Mutations in a minibinder against Cyanobium SepF

The target was the cell division protein SepF from Cyanobium: MQSPFGDWLPEVVVFHPIGFEDAQAIVEAVRELKTAVVHAGAMDRAEAQRLIDFVAGGVCAIDGQAECLDPLTFVFAPEVIALQRDRPAES

The starting minibinder was: MFKELFEWLKELVKEYGNSPKSVIGFLQALKALGPEELKELYGEYFDEVPTDEEVDEAVEEAAREVVEEGLSLEEAEEAFARRLKEIIERRRR

Predicted complex (target, then binder):
Amino acid sequence: MQSPFGDWLPEVVVFHPIGFEDAQAIVEAVRELKTAVVHAGAMDRAEAQRLIDFVAGGVCAIDGQAECLDPLTFVFAPEVIALQRDRPAES
Amino acid sequence: MFKELFEWLKELVKEYGNSPKSVIGFLQALKALGPEELKELYGEYFDEVPTDEEVDEAVEEAAREVVEEGLSLEEAEEAFARRLKEIIERRRR
């Protein structure tokens, strides 16, 4: 057995959304106990903000966690994953 | 298409048992849809597209009720729509 958790294997999924419709897939990844790294650099700035806000609300609704790394990069994680920042963000 | 996302979100929140945190997450996601989308979803309650400030106020008021009174998803949705209607109507005096 390669996983210490039986059938469950921790995953990190990297998303590069291109439209608001990608929001569901991101929240579903977190619901499946995966950590989602989201880089929204390909989207129009205003639409990217709406996507990120919607996803953040959805992740909140399932007791998940969110961390903003910069204006275009966010990490969303399920509650069971310890998501920590090692020090305050630098400018 | 945002309507499909909205319905999916409601089913997700029901799955998590309508806890205060889950209902608050729903309200924050609803706010992110934007004023034109909210008019389309709740247009039977008011004639005009709400402003961002009106939406923000309605979400804050509904969220406070969720925390203070333990509203279910359906109750929170109704509270949001009612408060948004009242807020919009204040501008028409």
């Amino acid at each position: 057995m390669q996983s210490p958790f039986g059938d469950w294997l921790p995953e990190v999924v990297v998303f590069h959304p291109i439209g608001f419709e990608d929001a569901q897939a991101i929240v579903e990844a977190v619901r499946e106990l995966k950590t989602a790294v989201v880089h929204a650099g390909a989207m129009d700035r205003a639409e990217a903000q709406r996507l990120i806000d919607f996803v953040a609300g959805g992740v909140c609704a399932i007791d998940g966690q969110a961390e903003c790394l910069d204006p275009l990069t966010f990490v969303f994680a399920p509650e069971v994953i310890a998501l920590q920042r090692d020090r305050p963000a630098e400018s | 298409m945002f309507k499909e996302l909205f319905e999916w979100l409601k089913e997700l929140v029901k799955e998590y048992g309508n806890s205060p945190k889950s209902v608050i997450g729903f309200l924050q996601a609803l706010k992110a849809l934007g004023p034109e989308e909210l008019k389309e979803l709740y247009g039977e309650y008011f004639d005009e597209v709400p402003t961002d400030e009106e939406v923000d106020e309605a979400v804050e008021e509904a969220a406070r009720e969720v925390v203070e009174e333990g509203l279910s998803l359906e109750e929170a949705e109704e509270a949001f729509a009612r408060r948004l209607k009242e807020i919009i109507e204040r501008r028409r005096r």

All structures and changes in binding described here came from prediction, not from measurement.

The first candidate carried Leu9Tyr, in the binder's first helix, where leucine lay against the target's Phe54. It was predicted to bind far less strongly than the starting design, which remained the reference. Tyrosine reached target Gly57 and Gly58 and hydrogen-bonded to the latter's backbone, but binder Ser22 lost its hydrogen bond to target Ala61. The ring may have been too bulky here.

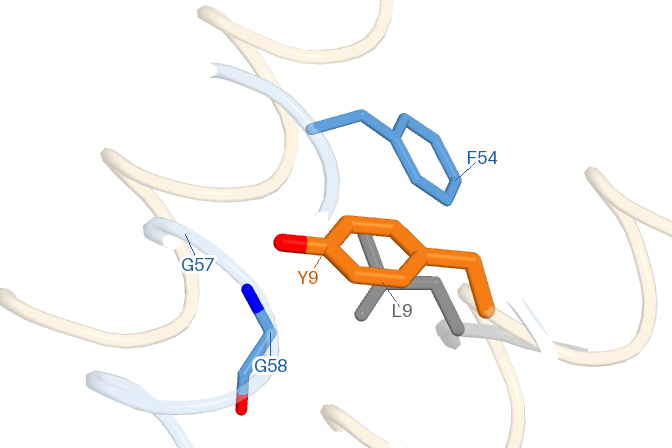
Leu9Tyr, with the old side chain gray, the new one orange, and target Phe54, Gly57 and Gly58 blue. Each close-up shows one of several predicted models, with close polar atoms joined by dashes; the text goes by what most predictions agree on, which may be fewer bonds.

Next came Lys21Asn and Ala29Tyr, in the second helix. Lysine had touched target Cys60 and formed a salt bridge with Asp63, while alanine faced target Phe54 and Gly57. The computed result was a large loss of binding. The binder could not be placed reliably, leaving no contacts to explain it.

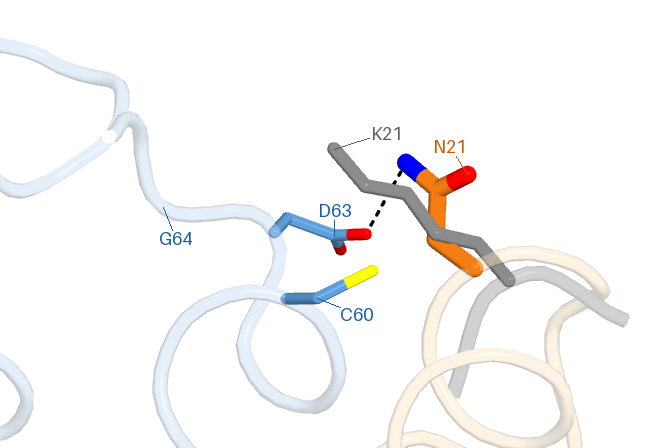
Lys21Asn, with target Cys60, Asp63 and Gly64.

Leu12Glu and Ala32Asp replaced a first-helix leucine resting on target Arg31 and Ile62, and a second-helix alanine against target Asp53 and Phe54. Versus the reference, this was predicted to be much the weaker binder. Glutamate paired with Arg31 but left Ile62, and aspartate sat close to the negative Asp53. Lost hydrophobic contact and charge repulsion could both have contributed.

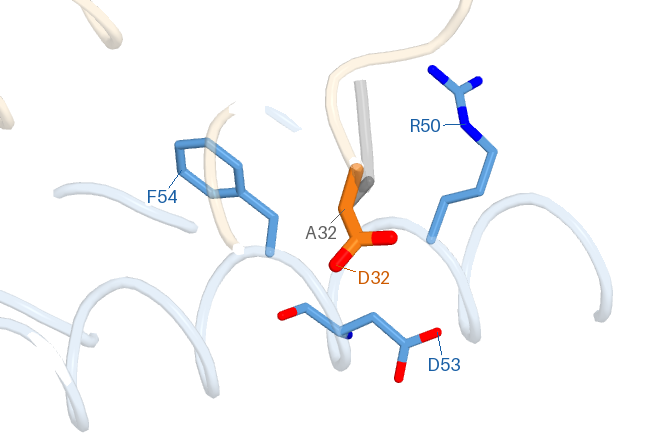
Ala32Asp, with target Arg50, Asp53 and Phe54.

Ala32Ile changed only that alanine, whose backbone also hydrogen-bonded to target Arg50. With this mutation, the complex was expected to be less stable. Isoleucine additionally reached target Phe20, but binder Leu33 lost its hold on target Arg50 and Phe54, suggesting that the branched side chain displaced its neighbor.

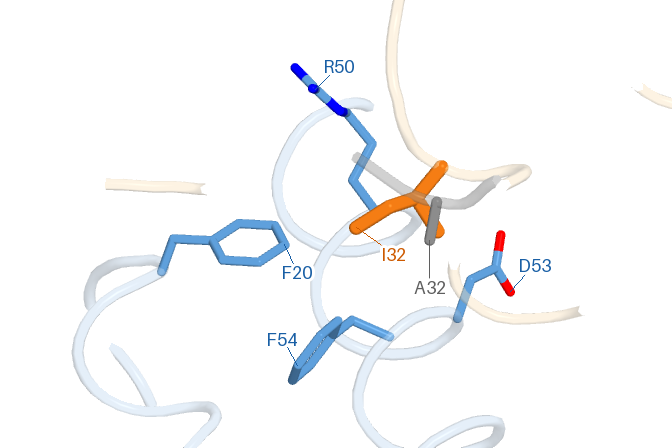
Ala32Ile, with target Phe20, Arg50, Asp53 and Phe54.

Leu5Thr and Ala29Met altered a first-helix leucine touching target Phe20, Gln24 and Phe54, and the alanine facing target Phe54 and Gly57. This candidate was predicted to bind more strongly and became the reference. Threonine kept only Phe20, while methionine extended to target Gly58. Methionine plausibly filled the space over the glycines, though neither mutation was tested alone.

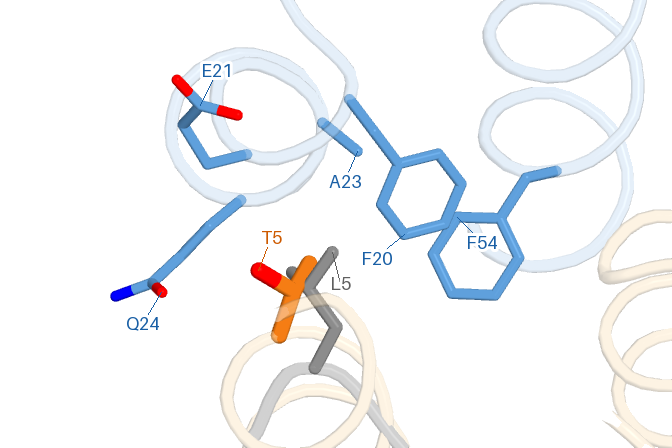
Leu5Thr, with target Phe20, Gln24 and Phe54.

Met1Tyr and Leu9Glu changed the binder's first residue, which grazed target Glu21, and the leucine now touching target Val27 and Phe54. The prediction was a large loss relative to the reference. Tyrosine found no lasting contact, and glutamate stayed against Val27 and Phe54, where burying a charge was probably costly.

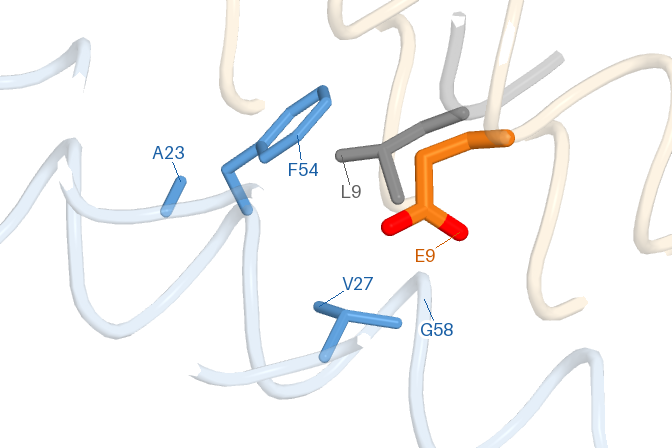
Leu9Glu, with target Val27 and Phe54.

Lys21Ser came with Ala32Gln. In the reference, the lysine met target Cys60 and the Gly64 backbone, and the alanine met target Asp53 and Phe54. The candidate was modelled as the weaker binder. Serine hydrogen-bonded to target Asp63 and glutamine kept alanine's partners, but binder Phe2, Thr5 and Phe6 lost contacts with the target's phenylalanines, hinting at a shifted first helix.

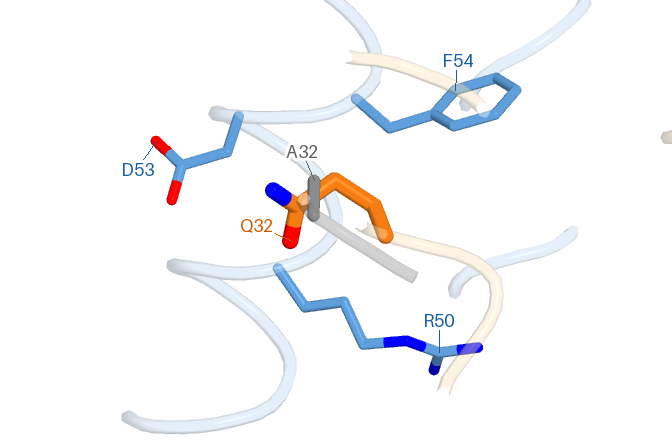
Ala32Gln, with target Arg50, Asp53 and Phe54.

Thr5Ile and Tyr16Trp replaced first-helix residues touching target Phe20 and Ile62, respectively. With both in place, the complex was expected to be less stable. Isoleucine added target Glu21 and Phe54, and tryptophan hydrogen-bonded to target Asp63, so the contacts did not explain the loss.

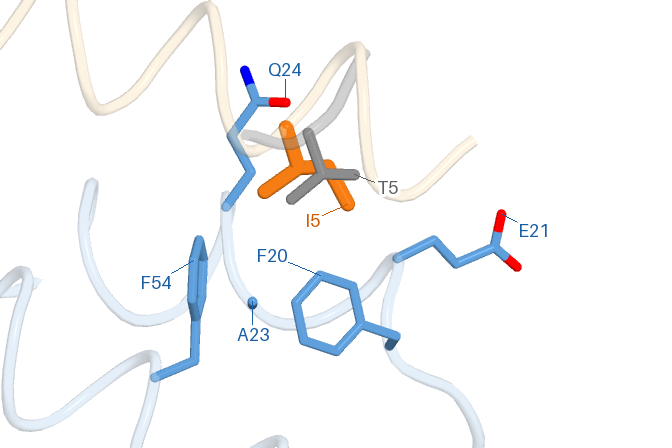
Thr5Ile, with target Phe20, Glu21 and Phe54.

Ala32Pro again changed the alanine beside target Asp53 and Phe54. It was predicted to bind far less strongly. Proline kept both partners and added target Arg50, while binder Val13 left target Ala61. Lacking a backbone amide hydrogen, proline probably strained the second helix.

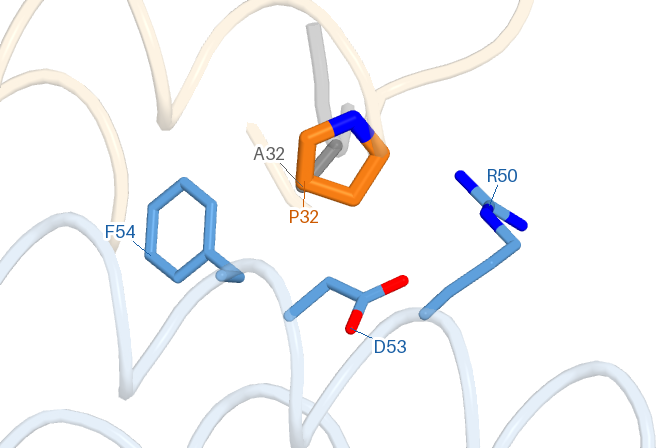
Ala32Pro, with target Arg50, Asp53 and Phe54.

Leu9Met exchanged the leucine against target Val27 and Phe54. The computed result was a gain in binding, making this the reference. Methionine kept Phe54, while binder Trp8 gained contact with Val27 and a hydrogen bond to target Glu28. A flexible, nonpolar chain may have let the helix settle in a way that tyrosine and glutamate could not.

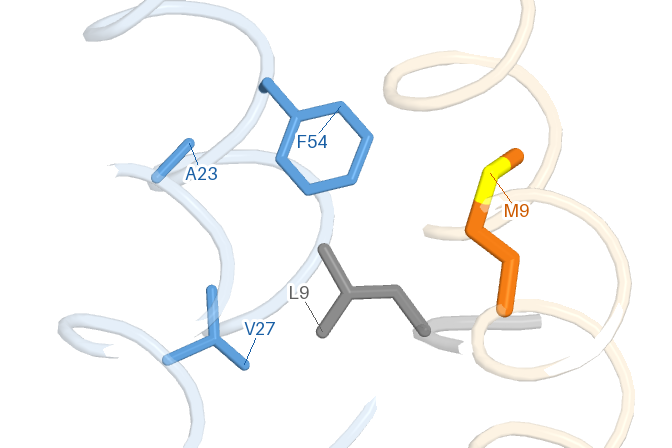
Leu9Met, with target Ala23, Val27 and Phe54.

Leu12Ile and Gly34Ser changed the leucine on target Arg31 and Ile62 and a loop glycine that brushed target Arg50. Against the reference, this was predicted to be a far weaker binder. Isoleucine lost Ile62, and binder Trp8 lost its Phe54 contact and Glu28 hydrogen bond with the target. Serine stayed peripheral. Either branching near the helix backbone or a stiffer loop might have been responsible.

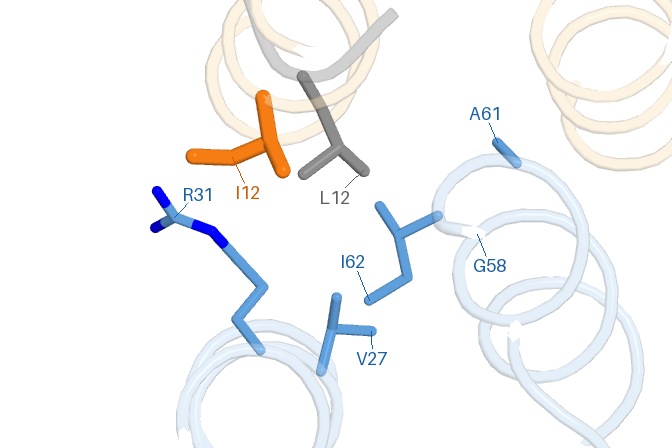
Leu12Ile, with target Val27, Arg31 and Ile62.

Tyr16Arg and Val23Ile replaced the tyrosine on target Ile62 and a second-helix valine without a steady target partner. The complex was expected to be more stable, and both mutations passed into the reference. Arginine kept Ile62 and formed a salt bridge with target Asp63, while isoleucine stayed off the interface. The charge pair seemed the likelier cause, although it was not isolated.

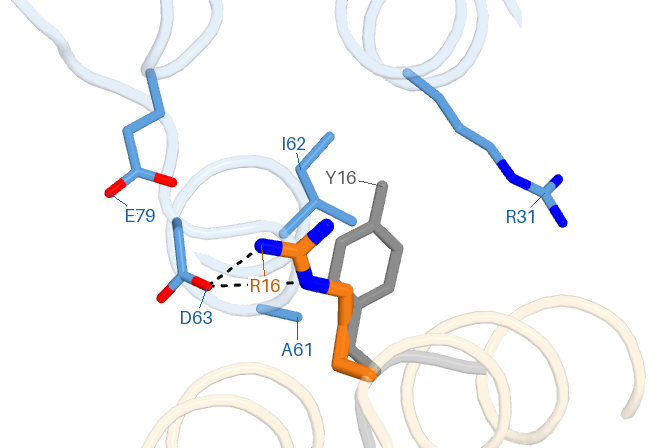
Tyr16Arg, with target Ile62 and Asp63.

Glu74Asp and Arg93Gln lay in the binder's fifth helix and at its C terminus, neither in steady contact with the target. The candidate was predicted to bind about as strongly, and the reference was kept. The new residues also stayed clear of the target, presumably why little changed.

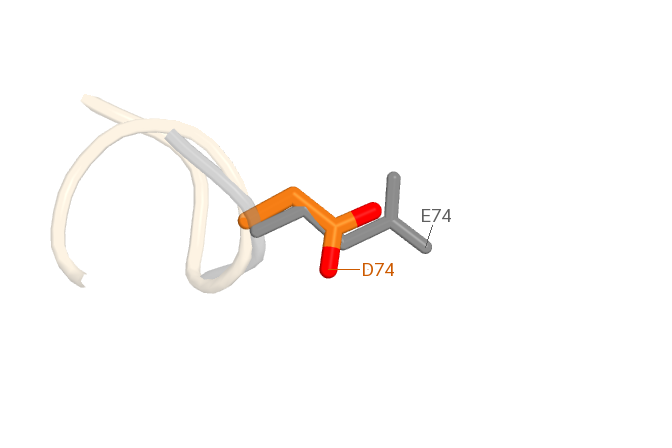
Glu74Asp, with no target residue near enough to draw.

Thr5Gln replaced a threonine that now hydrogen-bonded to target Gln24 and touched Phe54. Computed binding was roughly level with the reference, which stood. Glutamine retained only Phe54, suggesting that the hydrogen bond mattered little.

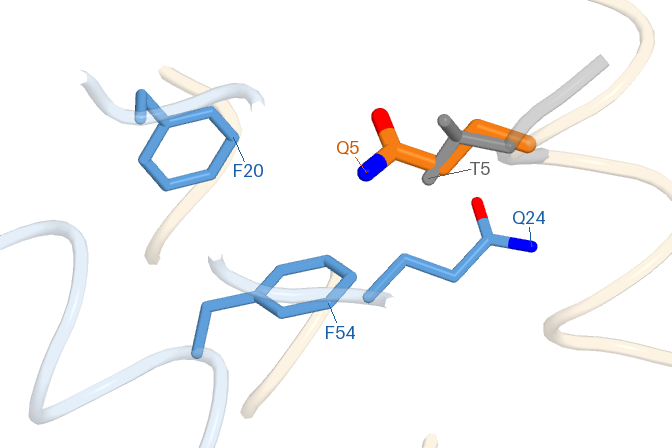
Thr5Gln, with target Phe20, Gln24 and Phe54.

Glu15Tyr and Lys21Phe changed residues salt-bridged to target Arg31 and Asp63, respectively. Compared with the reference, this was modelled as the weaker binder. Tyrosine only skimmed Arg31, as phenylalanine did target Cys60 and Ala61. The rings apparently offered too little to replace the charge pairs.

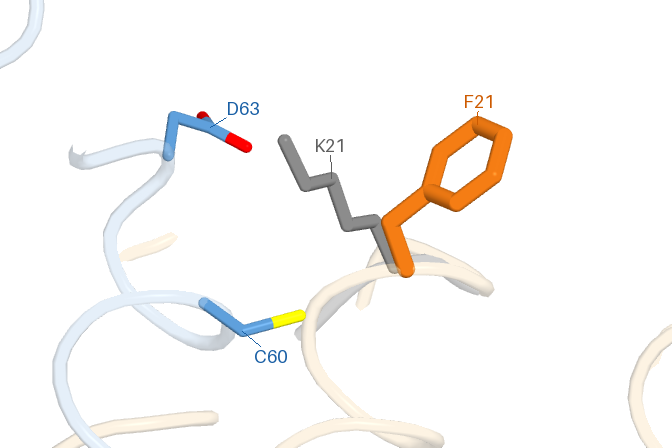
Lys21Phe, with target Cys60 and Asp63.

Arg16Trp and Lys21Phe exchanged the binder's basic residues paired with target Asp63. With these mutations, the complex was expected to be less stable. Tryptophan lay against target Arg31 and Ile62 and hydrogen-bonded to the latter's backbone, while phenylalanine made only glancing contact. Leaving Asp63 without its positive partners probably outweighed the additions.

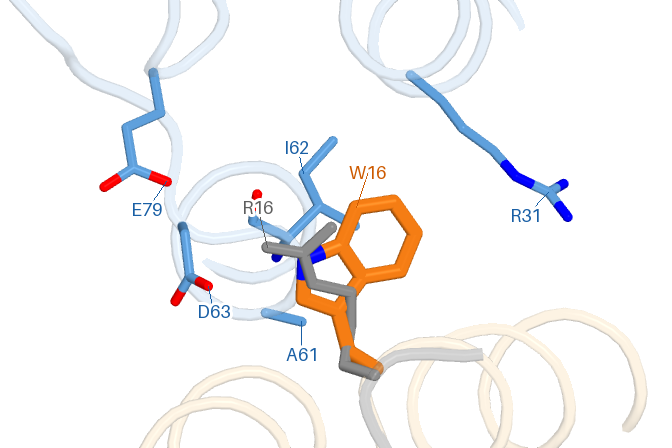
Arg16Trp, with target Arg31, Ile62 and Asp63.

Leu12Met and Leu33Thr replaced the leucine on target Arg31 and Ile62 and a second-helix leucine on target Phe20 and Phe54. The candidate was predicted to bind less strongly. Methionine traded Ile62 for target Val27 and Gly58, and threonine kept a backbone hydrogen bond to target Arg50 but reached neither ring. Either loss of hydrophobic contact could have mattered.

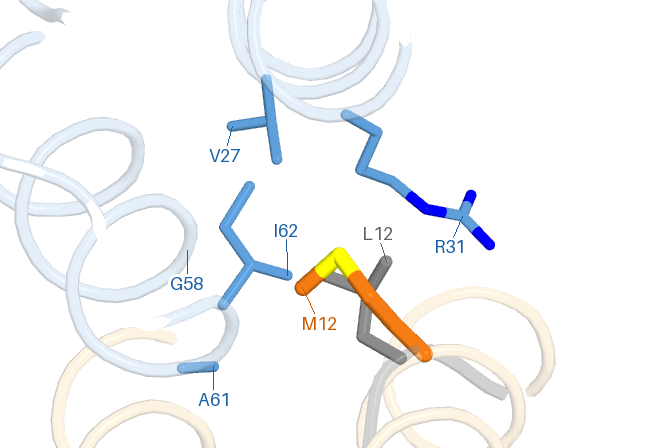
Leu12Met, with target Val27, Arg31, Gly58 and Ile62.

The best design carried Leu5Thr, Leu9Met, Tyr16Arg, Val23Ile and Ala29Met, and was predicted to bind far more strongly than the start: MFKETFEWMKELVKERGNSPKSIIGFLQMLKALGPEELKELYGEYFDEVPTDEEVDEAVEEAAREVVEEGLSLEEAEEAFARRLKEIIERRRR

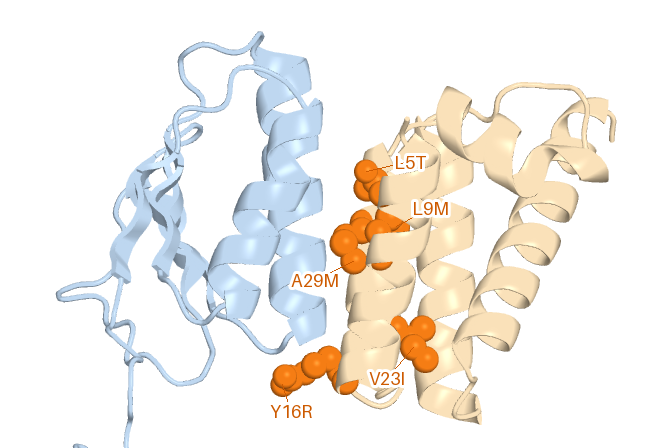
The final complex, with the target pale blue, the binder pale orange, and side chains differing from the start as orange spheres.

Overall, the predictions favored nonpolar cover for the target's Phe54 and its surroundings, supplied by binder Trp8, Met9, Met29 and Leu33, with Leu12 reaching target Ile62. Around that patch they favored complementary charges: binder Glu15 opposite target Arg31, and binder Arg16 and Lys21 opposite target Asp63. Binder position 32 did best as a small alanine, while position 5 accepted threonine or glutamine. Of the gains, only Leu9Met was isolated.

The predictions argued against tyrosine at binder position 9 and isoleucine or proline at 32. Less directly, paired mutations argued against acidic side chains at 9 or 32, replacing the leucines at 12 and 33, and trading salt bridges for aromatic rings.